A lone tryptophan sits on a helical face of our target, a molecular chaperone from an unclassified Anaerocolumna, among small hydrophobic side chains, acids and arginines.

The target sequence, possibly just one domain: MEEKTLREQQMEALEELDNYLNRLLPAVKSIINELRGEKRADTDELFQAITNGINWTIEVLNRTMEIINESGDAIDKENINIAINKLSISIKEHDDLDKAMVLEKYILPFLSTLKSRIQIVTNIAI

The starting binder, an antibody Fv: VH: QVQLVQSGAEVKKPGSSVKVSCKASGGSFNRFAASWVRQAPGQGLEWMGGIFPIDGTTNYAQKFQGRVTITADESTSTAYMELSSLRSEDTAVYYCARAFDFDPSYNFWGQGTLVTVSS VL: DIQMTQSPSSLSASVGDRVTITCRASQSFFSRFNWYQQKPGKAPKLLIYAASKLKSGVPSRFSGSGSGTDFTLTISSLQPEDFATYYCQQGNRSGTTFGQGTKVEIK

Modelled complex:
């Protein structure tokens, strides 16, 4: 009672991640448009913050994978690794159009799928 | 470059209210959460609450719930903090601070506003 | 509520010393962890975000480490401009908590 189990800690982390994704997803959508078009004064700083948010999201996912996968629909770790590698390459190349393409094609679908999975798992765990 | 400029120092009597402003420039106002952090003389930092200007959602620390109201005005790029029912222990420097709304890393701080509550 | 225990509350050190400040948090999975520097009469300044990433313009003698509930700020060789109060911070979208601060003083 006074000490949380591992599963209770994981469930709390997933609820927090769900709240976080409510803000990260719109930010990713916004920056895709900015990288392809007219940058704002804070676009590059926003991009850095988004990459940090993606890394944190993956850290939480890695610690909660057993809960995410309990219902039989797995988040595919290899697709995540491909997305992260492509993002890293686009950053090293300083290629704004490639950054936008990777975010739109690989990162945004992953985050959207993850958010849907979290909502299923946390609602079931009530 | 984002800059935050706060309203000037205030001297208030117990039982009154204070409203501190924080005007932002150099960035997209709605992209940042606006938070208020106070510091009593010789004490540490104390988070009071914040607002997400894009949708007006507010969050308040339990200690201040019912006494603090945080608002934002997009047309002037200004956030406000109003603290009511002032007591002497509310004497502090009040900072506005801003972070991207998905990240609690406060990159930008105002200069601080001294509020003195005395009889 | 998130609880932050920062230690020590103060320390005395000489220029050139290695300084270590620790912070213990009550939650391990969801929070972002940051370090701030504050000089007298000035607003706090972000030093380290995401536990270990230096903010642009922060000297490389500053480093952050840790995961879970235990986090460390290290100054590898203290400089005269580093005498200040340091705060850890843990937070999420629902709220944030600062440690009580560590005052680093000249010996």
């Amino acid at each position: 009672m006074e000490e949380k189990t591992l599963r209770e800690q994981q469930m709390e982390a997933l609820e927090e991640l769900d709240n976080y994704l409510n803000r990260l997803l719109p930010a990713v959508k916004s920056i895709i448009n900015e990288l392809r078009g007219e940058k704002r004064a804070d676009t590059d700083e926003l991009f850095q913050a988004i990459t940090n948010g993606i890394n944190w999201t993956i850290e939480v996912l890695n610690r909660t994978m057993e809960i995410i996968n309990e219902s039989g629909d797995a988040i595919d770790k290899e697709n995540i690794n491909i997305a992260i590698n492509k993002l890293s390459i686009s950053i090293k190349e300083h290629d704004d159009l490639d950054k936008a393409m990777v975010l739109e094609k690989y990162i945004l679908p992953f985050l959207s799928t993850l958010k849907s999975r979290i909502q299923i798992v946390t609602n079931i765990a009530i | 470059q984002v800059q935050l400029v706060q309203s000037g120092a205030e001297v208030k009597k117990p039982g009154s209210s204070v409203k501190v402003s924080c005007k932002a420039s150099g960035g997209s106002f709605n992209r940042f959460a606006a938070s208020w952090v106070r510091q009593a003389p010789g004490q540490g930092l104390e988070w009071m609450g914040g607002i997400f200007p894009i949708d007006g959602t507010t969050n308040y620390a339990q200690k201040f719930q019912g006494r603090v109201t945080i608002t934002a005005d997009e047309s002037t790029s200004t956030a406000y903090m109003e603290l009511s029912s002032l007591r002497s222990e509310d004497t502090a420097v009040y900072y506005c601070a801003r972070a991207f709304d998905f990240d609690p890393s406060y990159n930008f701080w105002g200069q601080g506003t001294l509020v003195t509550v005395s009889s | 509520d998130i609880q932050m225990t920062q230690s020590p509350s103060s320390l005395s050190a000489s220029v050139g010393d290695r300084v270590t400040i620790t912070c213990r948090a009550s939650q391990s999975f969801f929070s972002r962890f940051n370090w701030y520097q504050q000089k007298p009469g000035k607003a706090p300044k972000l030093l380290i975000y995401a536990a270990s990433k230096l903010k642009s313009g922060v000297p490389s003698r500053f480093s952050g480490s840790g995961s879970g509930t235990d986090f460390t700020l290290t100054i590898s060789s203290l400089q005269p401009e580093d005498f200040a109060t340091y705060y850890c911070q843990q937070g999420n979208r629902s709220g944030t908590t600062f440690g009580q601060g560590t005052k680093v003083e000249i010996k």

Every complex here was modeled, and every binding outcome is a prediction rather than a measurement. HC and LC mark the binder's heavy and light chains, and unprefixed residues belong to the target. Numbering runs sequentially along each chain. The reference means the best design so far, initially the starting Fv.

Applied to the reference, HC G27->T/HC R31->K/LC F29->Y/LC R32->G strongly disfavored predicted binding. HC R31, in CDR-H1, had formed salt bridges with E34 and D42, hydrogen-bonded to S30 and lain against L46. In CDR-L1, LC F29 had rested on A13 and R63, and LC R32 on W56. The variant could not be placed reliably, and no single mutation could be blamed.

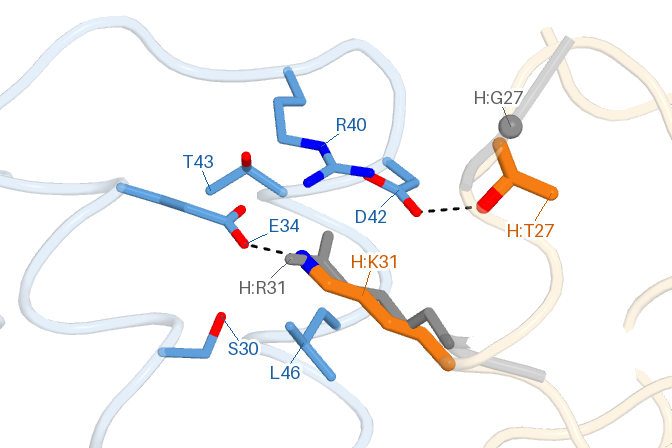
HC R31->K and HC G27->T near S30, E34 and D42, with old side chains gray, new ones orange and target residues blue. These views use one predicted model apiece and draw its polar contacts as dashes; the text counts only contacts that most of the models share.

HC N107->G/LC N92->T was predicted to be affinity-neutral. These CDR3 asparagines had hydrogen-bonded to E45 and E16, respectively. Glycine made no lasting contact and threonine only grazed E16, suggesting that neither bond carried much weight.

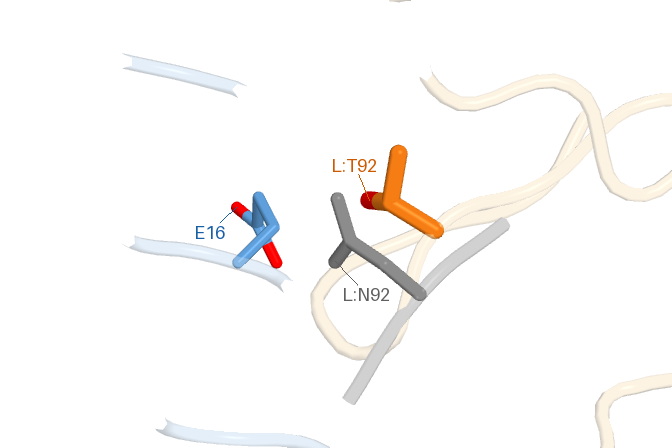
LC N92->T beside E16.

With HC R31->S alone, modeled binding went down against the reference, and no dependable pose emerged. Arginine's long chain had covered L46 while its charged tip paired with E34 and D42. Serine is short and neutral, so it presumably could do neither job.

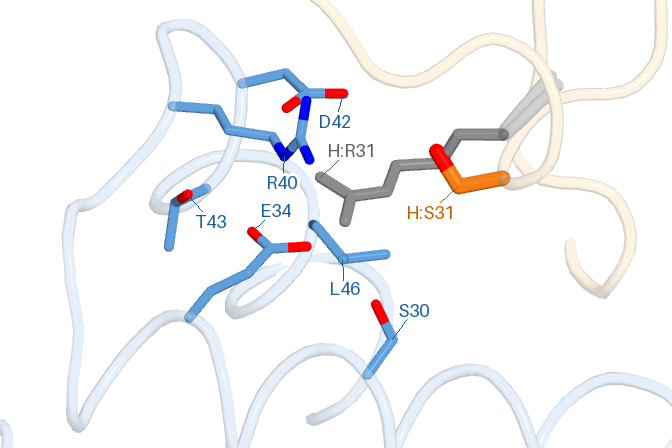
HC R31->S among S30, E34, R40, D42 and L46.

The interaction made by HC R31->M/LC F29->G/LC S31->T/LC R93->Y lost a great deal of predicted strength, and its geometry was uncertain. Methionine offered length without the charge for HC R31's salt bridges. Glycine removed the LC F29 ring, and LC R93's contacts with N19 and R23 were also at stake, so the causes remained entangled.

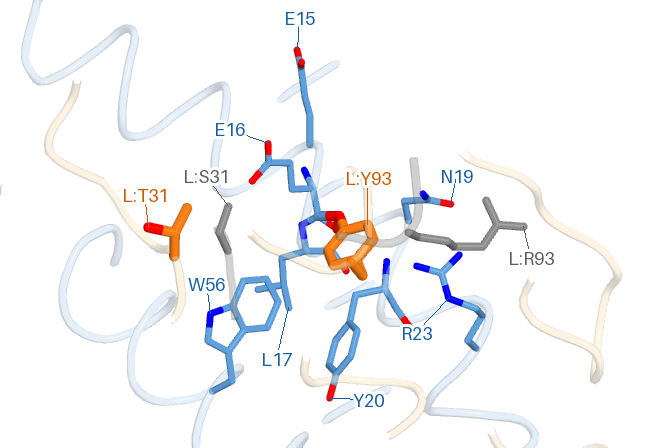
LC R93->Y and LC S31->T near E16, N19, R23 and W56.

For HC G27->Y/HC F32->Y, the computed verdict was an equivalent binder. HC position 27 still only brushed D42. The new hydroxyl at HC position 32 could hydrogen-bond, and that tyrosine did bond to D42 while extending its packing to E45. These additions brought no evident benefit, and the reference stayed.

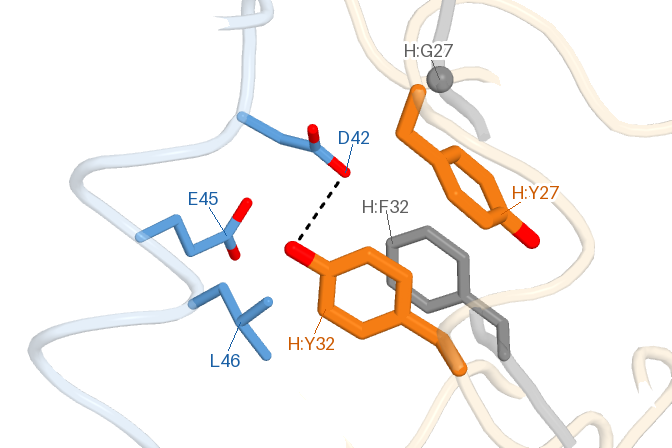
HC F32->Y and HC G27->Y near D42, E45 and L46.

Applied to the reference, HC G27->Y/HC R31->Y heavily disfavored modeled binding and left no trustworthy pose. Tyrosine at HC position 27 had just been tolerated in another pairing, so suspicion fell on losing HC R31. A neutral ring could not reproduce its salt bridges.

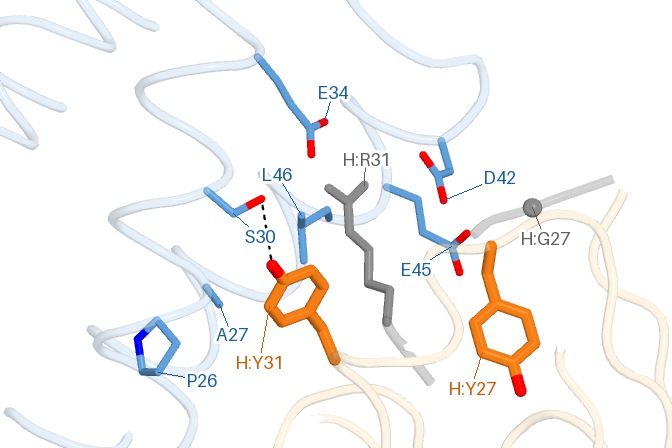
HC R31->Y and HC G27->Y near S30, E34, D42 and L46.

HC F52->L/LC S94->R came out as affinity-neutral in the prediction. Leucine, in CDR-H2, leaned on R23 as phenylalanine had. The CDR-L3 arginine turned a glancing contact with E16 into a salt bridge, but HC S28 lost its hydrogen bond to R40, and gains may have balanced losses.

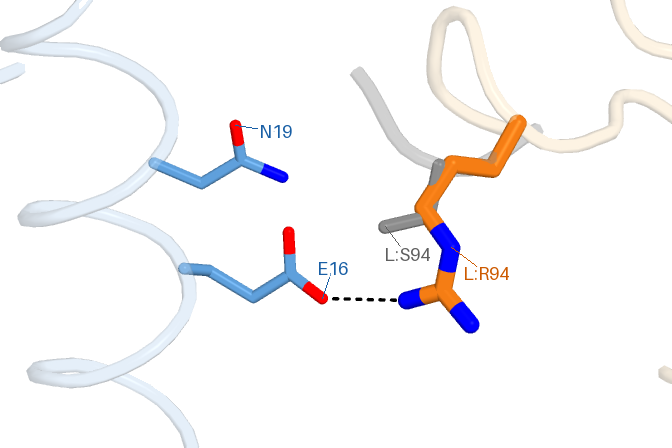
LC S94->R with E16 and N19.

With LC S31->N/LC R93->A, predicted binding went up, and this became the reference. Asparagine, like serine before it, scarcely reached W56. LC R93 had made a backbone hydrogen bond to E16 and lain against N19 and R23, placing positive charge beside positive charge. Alanine kept only the N19 contact. Relief of that repulsion was a plausible explanation, although the mutations were never separated.

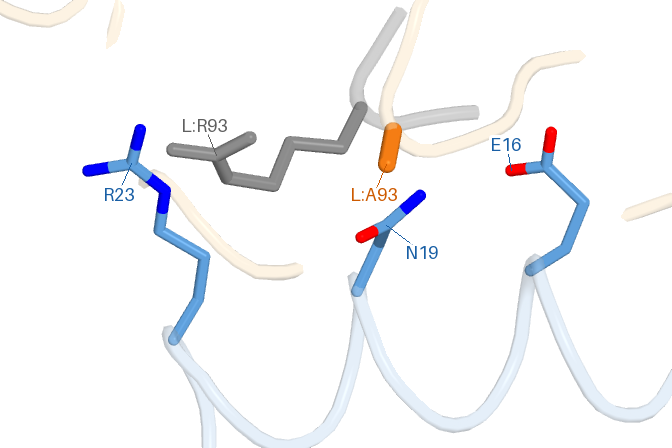
LC R93->A near E16, N19 and R23.

The interaction made by LC F30->V/LC R32->M kept about the reference's computed strength. Valine retained phenylalanine's contact with V60 but gave up W56. Methionine lay against W56, as arginine had, and added Y20. The hydrophobic patch apparently accepted either arrangement, and neither mutation was kept.

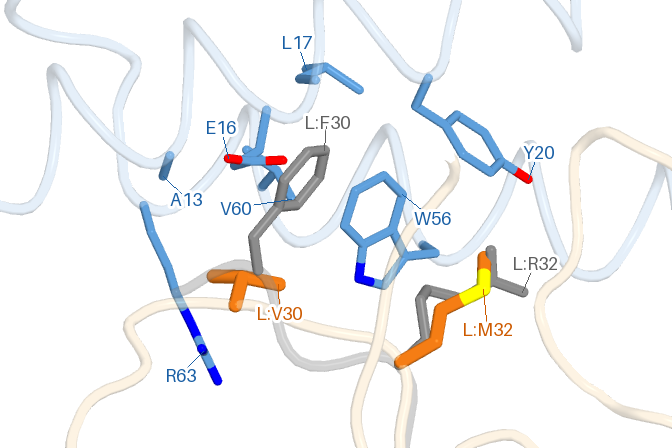
LC F30->V and LC R32->M near Y20, W56 and V60.

For HC F52->D/HC D103->G/LC F29->I/LC N92->T, the predicted verdict was an improved binder, and all four mutations were carried forward. The pose shifted. HC D52 replaced ring packing on R23 with a salt bridge, while HC D55 lost its own bridge to that arginine. In CDR-H3, HC position 103 went from skimming A49 to skimming Y20 and R23. LC T92 settled closer against E16, and LC position 29 had no stable contact before or after.

Elsewhere, HC I54 reached P26 and HC F32 reached A49. Charge pairing and glycine's flexibility may have helped, but the credit belonged to the set.

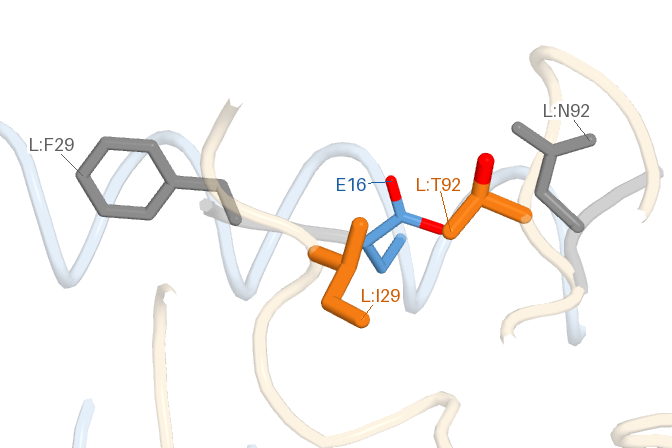
LC F29->I and LC N92->T with E16, the old binder laid onto the new pose.

Applied to this reference, LC R32->Q favored predicted binding and was kept. The arginine had by now formed a salt bridge with E16 and a hydrogen bond to N19, but it also sat near the like charge of R23. Glutamine made a backbone hydrogen bond to E16 and nestled against E16, Y20 and W56. HC F102 gained a backbone hydrogen bond to R23, and LC S28 reached K4. Shedding repulsion while fitting against the aromatic rings seemed worth more than the salt bridge.

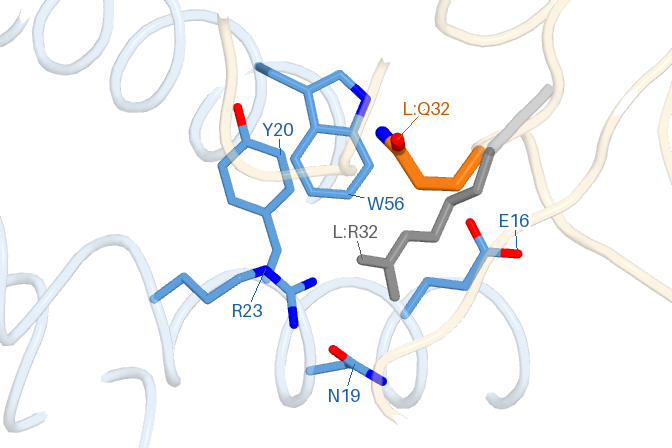
LC R32->Q among E16, N19, Y20, R23 and W56.

HC D52->Y was predicted to be affinity-reducing. The aspartate had only a light contact with R23 in this reference, and tyrosine packed against it. However, the pose moved, costing the HC I54 contact with P26 and the hydrogen bonds from HC N30 to R40 and HC F102 to R23. Phenylalanine and leucine had been interchangeable here in an earlier pairing, so bulk may have been a problem specific to the newer arrangement.

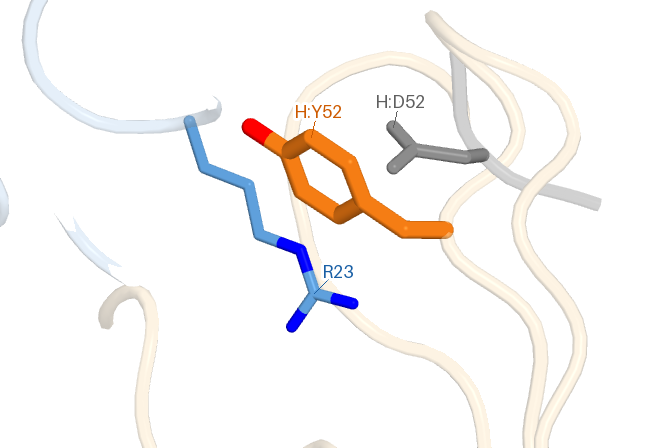
HC D52->Y beside R23.

With HC R31->E/HC F102->S, modeled binding fell sharply, and no credible placement remained. Glutamate put negative charge where arginine had paired with E34 and D42. Serine removed the CDR-H3 ring that had nested among Y20, R23, L24, A27, A49 and I50. Either change could have been damaging, and their shares were unresolved.

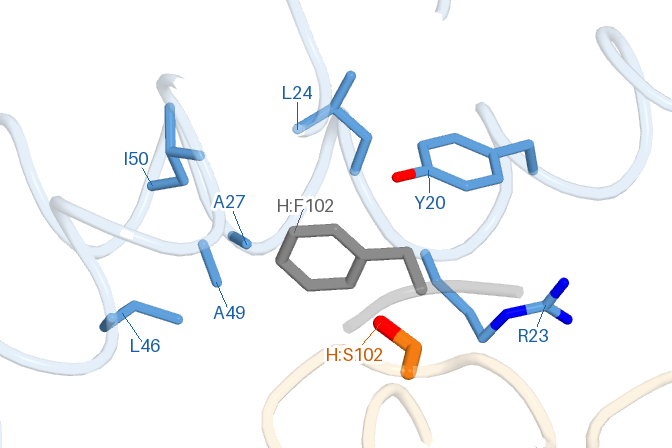
HC F102->S near Y20, R23, L24, A27, A49 and I50, the variant laid onto the earlier design's pose.

The interaction made by HC D52->H/HC I54->V/LC N31->Y/LC K53->F was predicted to be far weaker than the reference's. Histidine hydrogen-bonded to R23, but the shorter valine lost isoleucine's hold on R23 and P26. Tyrosine lay against E16 and W56 without asparagine's hydrogen bonds to them. In CDR-L2, phenylalanine traded the salt bridge with E59 for contact with N55. The pose shifted, and the new packing apparently could not repay these combined losses.

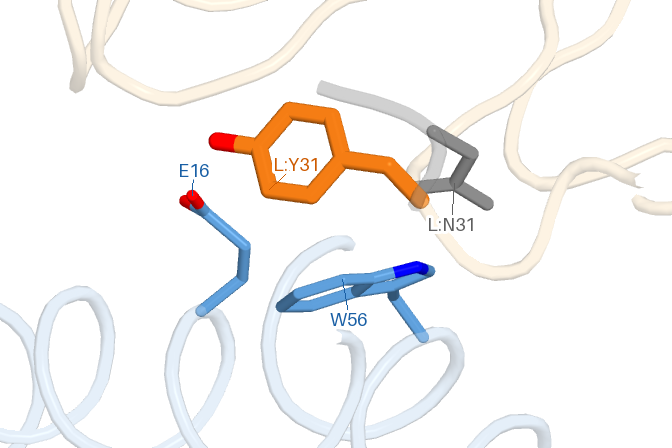
LC N31->Y with E16 and W56.

For HC G103->A/LC K53->S, the computed verdict was a severely impaired binder. Glycine's backbone had hydrogen-bonded to R23, whereas alanine merely brushed Y20. Serine lost the E59 salt bridge, and the pose moved again. The extra methyl may have disturbed the CDR-H3 backbone, though the missing lysine could equally have been responsible.

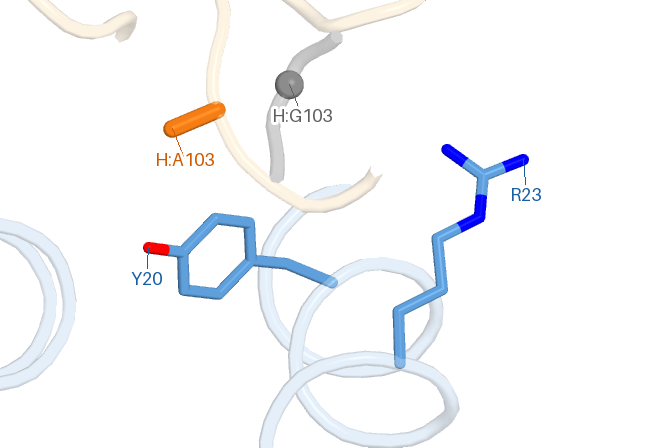
HC G103->A near Y20 and R23.

The best design overall was therefore the one completed by LC R32->Q. It carried HC F52->D/HC D103->G/LC F29->I/LC S31->N/LC R32->Q/LC N92->T/LC R93->A, had a confidently modeled interface, and was predicted to bind far better than the start.

Its sequence: VH: QVQLVQSGAEVKKPGSSVKVSCKASGGSFNRFAASWVRQAPGQGLEWMGGIDPIDGTTNYAQKFQGRVTITADESTSTAYMELSSLRSEDTAVYYCARAFDFGPSYNFWGQGTLVTVSS VL: DIQMTQSPSSLSASVGDRVTITCRASQSIFNQFNWYQQKPGKAPKLLIYAASKLKSGVPSRFSGSGSGTDFTLTISSLQPEDFATYYCQQGTASGTTFGQGTKVEIK

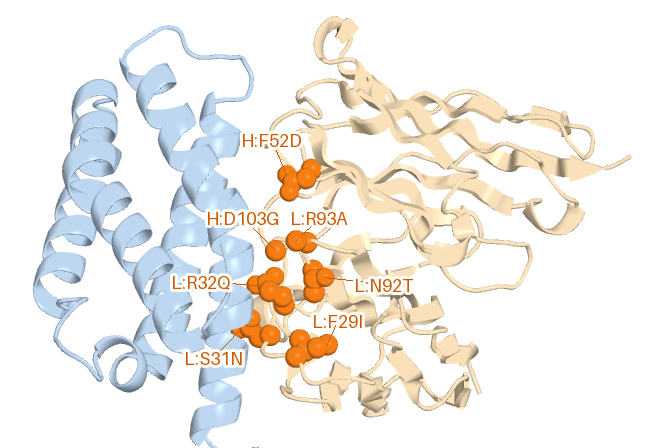
The whole final complex, with the target pale blue, the binder pale orange and side chains that differ from the start as orange spheres.

So what did this target want? The predictions favored arginine at HC position 31, spanning S30, E34, D42 and L46. Every design that replaced it fared worse, including one with lysine, although only serine was tested alone. The models also placed a large hydrophobic ring, HC F102, between the Y20 and I50 helices, with HC F32 on L46 and A49 and HC I54 on P26.

Around E16, Y20 and W56, the predictions favored neutral side chains that could pack and hydrogen-bond, namely LC N31 and LC Q32, beside a hydrophobic residue at LC position 30. Near R23 they favored a small LC A93, a compact HC D52 and the backbone of HC G103, with LC K53 pairing with E59 farther along. Of these choices, only LC Q32 and HC D52 were supported by single-mutation comparisons.

The predictions argued against positive charge close to R23, against rings at HC position 52 in the final arrangement, and against trading established polar contacts for extra packing.